Client: What surface of the target does this antibody Fv cover?

Consultant: The target is a Dabb family protein from Clostridia. The Fv covers a patch of helices and loops, with small hydrophobic side chains flanked by polar and charged ones.

Client: Here is the target: MVKHIILWKLKEEYNTDEVKNGIKEGLEGLMGNIPGLLEISVQTEKLESSTADVMLYSVFEDEAALRGYAVHPSHVEVANSKVRPFTESRYCMDFSE

And the starting Fv: VH: DVQLQESGPGLVKPSQSLSLTCSVTGYSDTDEYLESWIRQFPGNKLEWMGYIWDDGYTDFNPSLKSRFSITRDTSKNQFFLKLNSVTTEDTATYYCTRFELGNVIKEFWGQGTSVTVSS VL: DIQLTQTTSSLSASLGDRVTISCRASQDINKYLNWYQQKPDGTVKLLIYYTSYLLSGVPSRFTASGSGRDYSLAISNLEQEDIATYFCQQIYSTPWTFGGGTKLEIK

The predicted pose of the binder on its target:
Amino acid sequence: MVKHIILWKLKEEYNTDEVKNGIKEGLEGLMGNIPGLLEISVQTEKLESSTADVMLYSVFEDEAALRGYAVHPSHVEVANSKVRPFTESRYCMDFSE
Amino acid sequence: DVQLQESGPGLVKPSQSLSLTCSVTGYSDTDEYLESWIRQFPGNKLEWMGYIWDDGYTDFNPSLKSRFSITRDTSKNQFFLKLNSVTTEDTATYYCTRFELGNVIKEFWGQGTSVTVSS
Amino acid sequence: DIQLTQTTSSLSASLGDRVTISCRASQDINKYLNWYQQKPDGTVKLLIYYTSYLLSGVPSRFTASGSGRDYSLAISNLEQEDIATYFCQQIYSTPWTFGGGTKLEIK
């Protein structure tokens, strides 16, 4: 299994509950539509010690499923409409277990 | 929209290295994309050689083993193919491509450049 | 490596006809299948992305479908400009691979 974890910092003017909920609903709504996607959750509530604003946690059957996700039209739509316009920085960690 | 143009030598001797340049011009509305080299052999068979993503991640066709690499110069909007130790079996038309993951999915191909490997 | 088979290498049809081009993968590719058009002058264009997603600027007379291992491209109301070779491509796993092509001629 392959884990795909992303931490985002939002642009200051877009660090709002509306934007965070859009990211959460958009990405979590991909469940069932992406081949080989096993789990997906978006954490938007954070403790004050956090340096990031939003976290994606996702699990894929294998690396091929993760690469397919990257180019899947449903994911591309969510990424470009709900995520990229509002994010300042992005850190990604992919690993197998 | 972007335009792609391949450039480089049309003739290379066996055992030498082939180097090609893809020049990318025009306008792109996304910073999420991947660029590839694809070749077409005599007889029309297409072979994907490899890609490089916007973040620099690469993957290459195992059939090319360690002979093949892709590099990029973002200051010049160019990316490059290098294929070492060529043989006559590397004779093909070489295409560069760019696949854009913007709000509208787009893919662009160069016109292709013919490369002959011969003594 | 995933092989793609286009069993029809050449196809002749008349203007205004509907034709269907088939592509079969050696394994399930989960709809990660594209269709390309290569004109006689060598220019290549992506027509269909991810089984059925029509690229901008591609005429609506091009449609495509499939799942699992079996995919098809249909062209309705054939026009002279549709003279080309059509290739399928899988992007399910690297190395990405192409079918052998189907050459379409208008008689």

Consultant: H: and L: mark the binder's heavy and light chains, and unprefixed residues are the target's. Numbering is sequential along each chain. All structures and outcomes here are computed rather than measured, so real binding may differ.

Client: How does a mutant with H:Tyr51→Ala and H:Phe99→Asp fare?

Consultant: It scores far below the starting design and has no reliable placement on the target. Beforehand, H:Tyr51 makes no consistent contact and H:Phe99 only grazes Val71, so these rings may instead support the binder's own loops.

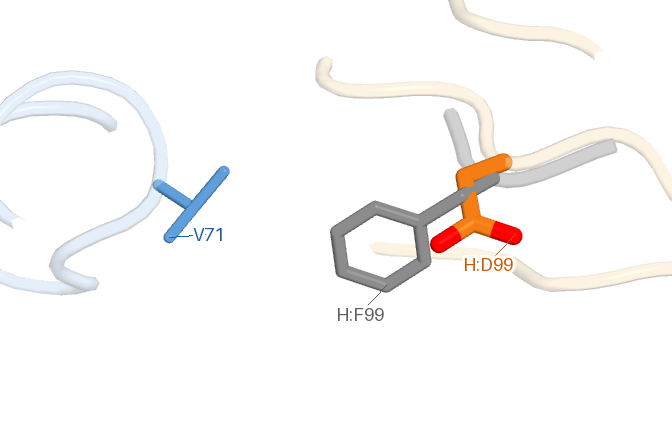
H:Phe99→Asp is overlaid on the earlier pose near Val71, with the old side chain gray, the new one orange and the target blue. Each close-up shows one of several predicted models, with close polar atoms joined by dashes; the text counts only contacts that most of the models share.

Client: What about H:Glu32→Ser with L:Asn30→Arg?

Consultant: Predicted binding is stronger, and this becomes the parent sequence for further swaps. L:Arg30 in CDR-L1 keeps the contact with Pro35, and its long, positive side chain adds a salt bridge to Glu61. That may outweigh losing H:Glu32's salt bridge to Arg84, though neither swap is tested alone.

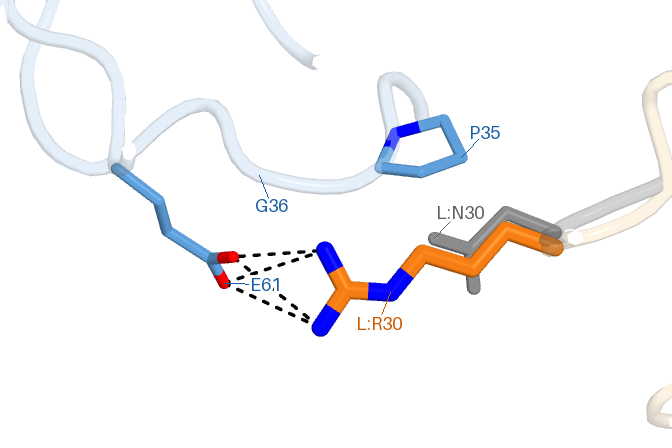
L:Asn30→Arg is shown with Pro35, Gly36 and Glu61.

Client: And H:Ser32→Ala, H:Leu101→Tyr and L:Tyr32→Asp?

Consultant: They are predicted to impair binding. Aspartate loses L:Tyr32's packing and its hydrogen bond to the Gly68 backbone. H:Tyr101 lies against Ala70 and Val71 but lacks leucine's backbone hydrogen bond to Asn80. The binder shifts, and the Glu61 salt bridge breaks.

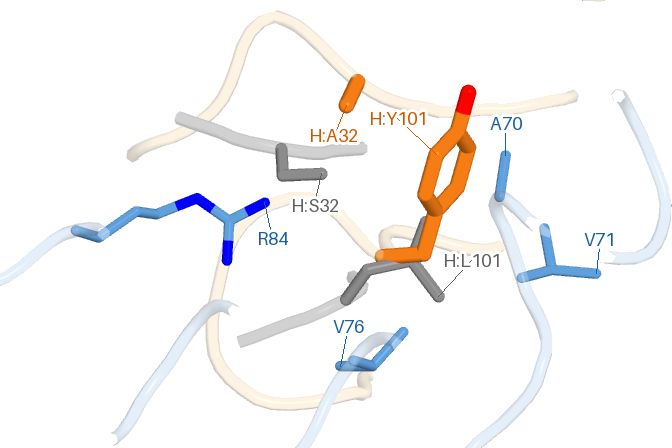
H:Leu101→Tyr and H:Ser32→Ala appear with Ala70, Val71, Val76 and Arg84.

Client: What do L:Ile91→Ala and L:Tyr92→Arg do?

Consultant: The mutant scores below the parent sequence. These CDR-L3 positions give up faint contacts with Val71 and Ala64, respectively. H:Leu101 also loses its bond to Asn80, so the cost may be partly indirect.

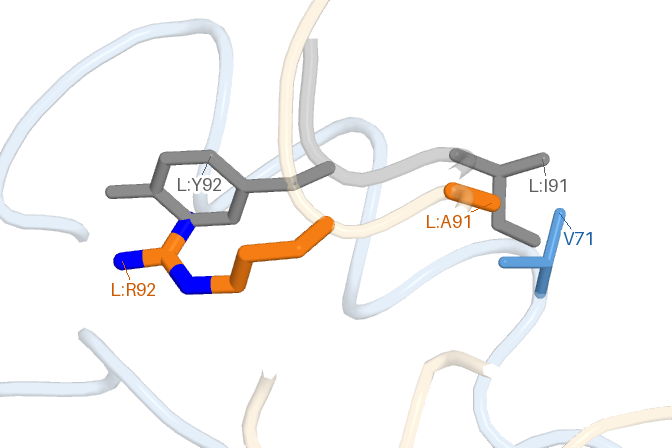
L:Tyr92→Arg and L:Ile91→Ala are drawn with Val71.

Client: And H:Leu34→Phe alone?

Consultant: It is predicted to improve binding and is carried forward. Leucine at this CDR-H1 position has no lasting target contact, whereas phenylalanine just reaches Val71. L:Tyr49 now rests against Val71 too, suggesting that the ring tightens the surrounding fit.

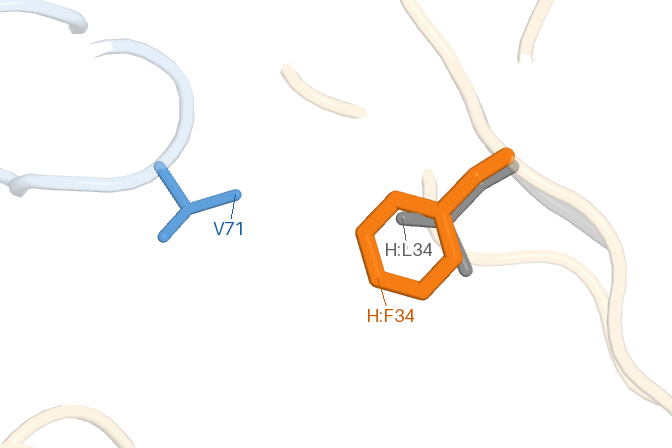
H:Leu34→Phe is shown beside Val71.

Client: What happens with H:Phe34→Trp, H:Asp55→Gly and H:Leu101→Ala?

Consultant: Predicted binding is much weaker. Tryptophan sits against Val71, but H:Trp53 loses that contact, and H:Ala101 gives up both Val71 packing and the Asn80 bond. H:Gly55, like the aspartate, stays off the target. Thinner hydrophobic cover over Val71 is a plausible cause.

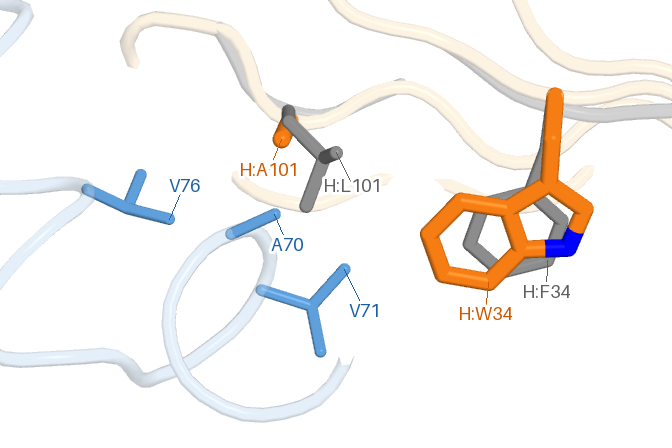
H:Leu101→Ala and H:Phe34→Trp appear with Ala70, Val71 and Val76.

Client: How about H:Phe34→Thr, H:Asp55→Glu and L:Tyr32→Lys?

Consultant: That mutant scores far below the parent sequence, with no dependable pose. It removes one ring near Val71 and another that lies against Pro35 and bonds to Gly68. Either loss could matter.

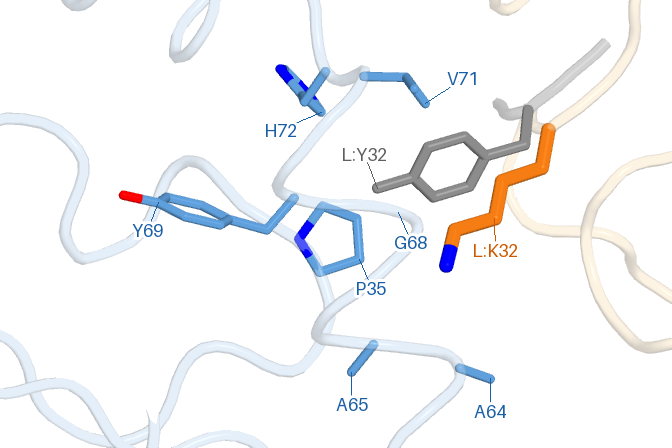
L:Tyr32→Lys is drawn with target residues including Pro35, Gly68 and His72.

Client: And H:Tyr57→Ser, H:Gly102→Ser and L:Arg30→Ser?

Consultant: Predicted binding is weaker. The short serines lose H:Tyr57's packing against Arg67 and L:Arg30's salt bridge to Glu61, while H:Ser102 keeps the backbone bond to Asn80. New polar contacts to Arg67 from H:Asp59 and L:Thr94 apparently do not compensate.

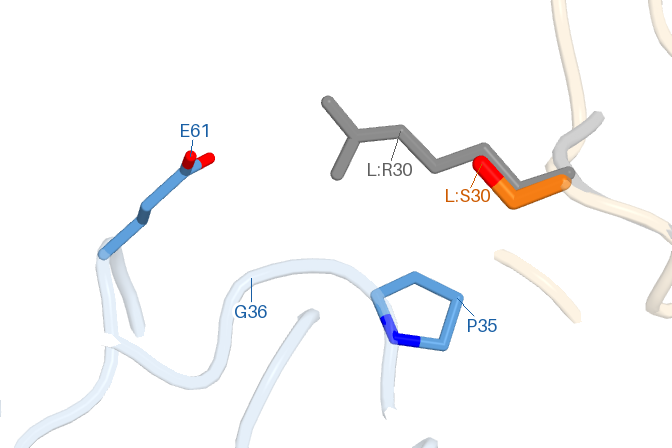
L:Arg30→Ser is shown with Pro35, Gly36 and Glu61.

Client: What does H:Gly102→Lys do by itself?

Consultant: It is predicted to impair binding severely. Glycine in this CDR-H3 position hydrogen-bonds to Asn80 through its backbone, whereas lysine merely brushes Asn80 and Arg84. A long, positive side chain probably fits poorly here, especially beside an arginine.

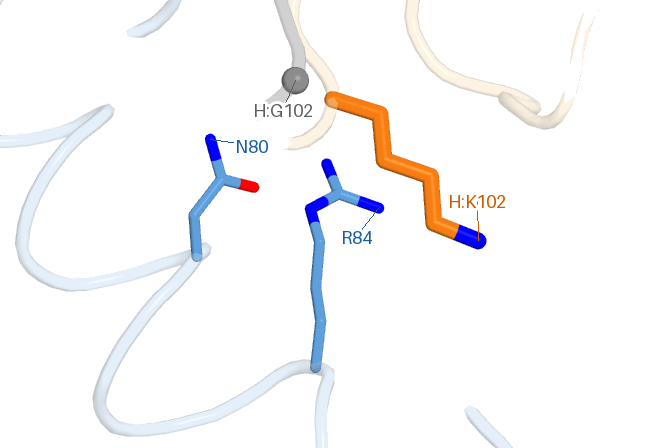
H:Gly102→Lys appears with Asn80 and Arg84.

Client: What about H:Leu101→Ile, H:Ile105→Leu and L:Tyr49→His?

Consultant: Together they score far below the parent sequence. All three positions keep their packing, but hydrogen bonds disappear from H:Ile101 to Asn80, H:Ser32 to Arg84 and L:Tyr32 to Gly68, although H:Asp31 gains a salt bridge to Arg84. Modest changes in shape may disturb polar contacts across the interface.

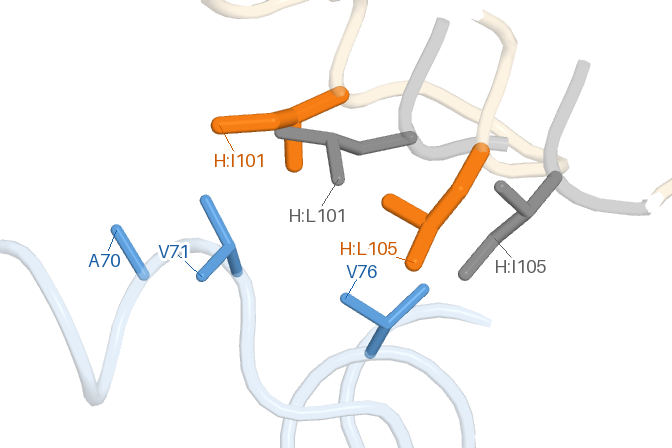
H:Leu101→Ile and H:Ile105→Leu are drawn with Ala70, Val71 and Val76.

Client: And H:Asp55→Glu, H:Gly102→Trp and L:Tyr32→Asn?

Consultant: Predicted binding is far weaker, and no convincing pose emerges. Plausibly, tryptophan crowds the loop where glycine bonds to Asn80, and asparagine cannot replace tyrosine against Pro35 and Gly68, but the effects cannot be separated.

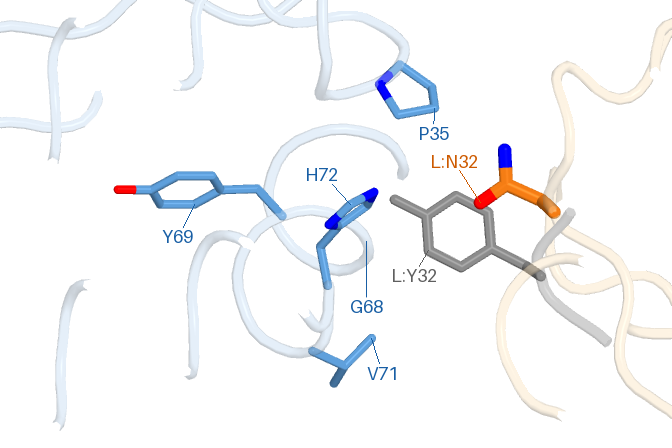
L:Tyr32→Asn is shown with target residues including Pro35, Gly68 and Val71.

Client: How do H:Asn103→Thr and L:Tyr50→Asp fare?

Consultant: They are predicted to impair binding greatly. H:Thr103 gains a backbone bond to Asn80, but H:Leu101 loses its own. In CDR-L2, aspartate still meets Pro73 but lacks tyrosine's packing and hydrogen bond with His72.

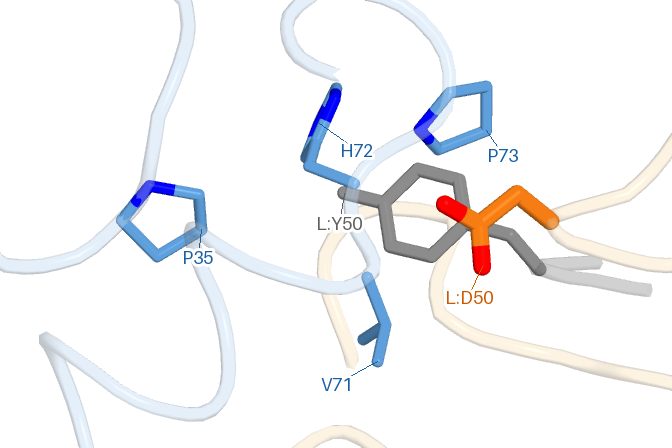
L:Tyr50→Asp appears with Pro35, Val71, His72 and Pro73.

Client: And L:Tyr50→Gln alone?

Consultant: It scores far below the parent sequence, and its placement becomes uncertain. Glutamine can form hydrogen bonds, so the likely missing feature is the flat ring that rests on His72 and Pro73 while positioning a hydroxyl.

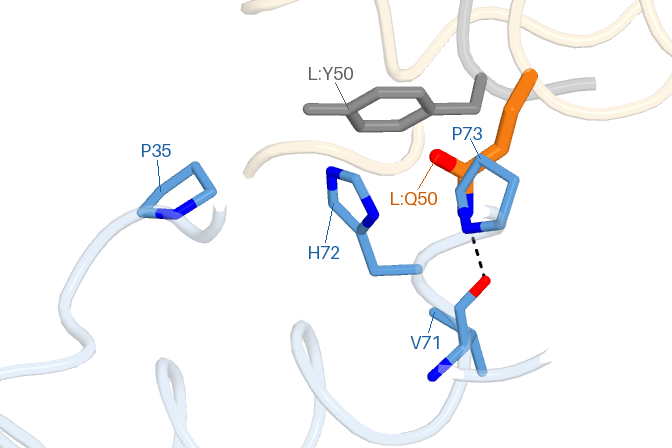
L:Tyr50→Gln is drawn with Pro35, Val71, His72 and Pro73.

Client: What about H:Phe99→Leu, L:Tyr53→Met and L:Ser93→Met?

Consultant: This mutant scores above the parent sequence and replaces it. None of the old side chains consistently touches the target. The methionines now skim Pro73 and Ala64, respectively, while H:Leu99 stays clear. Val71 gains packing from L:Tyr32 but loses it from H:Leu101 and L:Tyr49. These contacts do not clearly explain the gain.

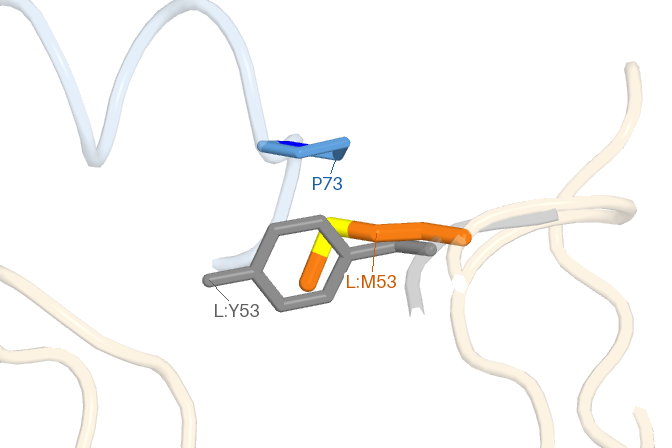
L:Tyr53→Met is shown beside Pro73.

Client: And H:Tyr57→His, L:Tyr50→Asn and L:Met53→Leu?

Consultant: Predicted binding is much weaker. Leucine settles against Pro73, but asparagine loses the hold on His72, and H:His57 no longer lies along Arg67. Extra packing at Pro73 seems unable to replace those tyrosines.

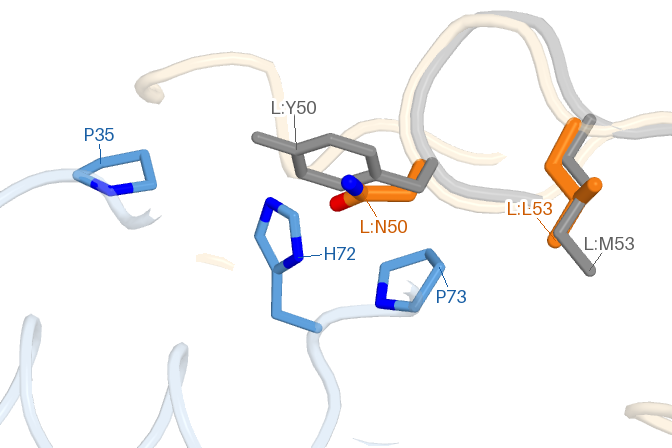
L:Tyr50→Asn and L:Met53→Leu appear with Pro35, His72 and Pro73.

Client: What does L:Tyr49→Thr do?

Consultant: It is predicted to impair binding sharply. This framework tyrosine hydrogen-bonds to the Val71 backbone, which threonine is presumably too short to reach. New packing by H:Leu101 and L:Met53 does not make up the loss.

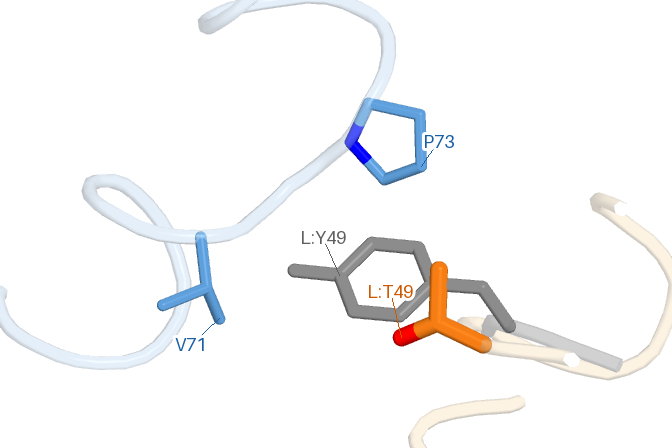
L:Tyr49→Thr is drawn with Val71 and Pro73.

Client: Which design comes out best overall?

Consultant: The one carrying H:Glu32→Ser, H:Leu34→Phe, H:Phe99→Leu, L:Asn30→Arg, L:Tyr53→Met and L:Ser93→Met. It scores far above the start, with a confidently predicted interface.

Its sequence is: VH: DVQLQESGPGLVKPSQSLSLTCSVTGYSDTDSYFESWIRQFPGNKLEWMGYIWDDGYTDFNPSLKSRFSITRDTSKNQFFLKLNSVTTEDTATYYCTRLELGNVIKEFWGQGTSVTVSS VL: DIQLTQTTSSLSASLGDRVTISCRASQDIRKYLNWYQQKPDGTVKLLIYYTSMLLSGVPSRFTASGSGRDYSLAISNLEQEDIATYFCQQIYMTPWTFGGGTKLEIK

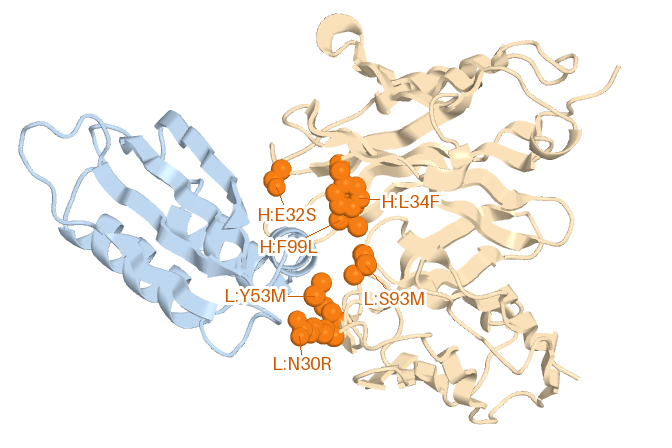
The whole complex shows the target pale blue, the binder pale orange and side chains changed from the start as orange spheres.

Client: So what does this target want from a binder?

Consultant: The predictions favor light-chain tyrosines that offer both a ring and a hydrogen bond: L:Tyr50 at His72 and Pro73, L:Tyr49 at the Val71 backbone, and L:Tyr32 at Pro35 and Gly68. In CDR-H3, they favor hydrophobic H:Leu101 and H:Ile105 against Val76, with the backbones of H:Leu101 and tiny H:Gly102 bonding to Asn80.

Around Val71, they favor aromatic H:Phe34 and the unchanged H:Trp53. Positive L:Arg30 near Glu61 and H:Tyr57 along Arg67 also appear useful, though, as with L:Tyr32, H:Leu101 and H:Ile105, the evidence comes from combined swaps. The clearest things to avoid are smaller polar replacements for L:Tyr49 or L:Tyr50 and a long, positive side chain in place of H:Gly102.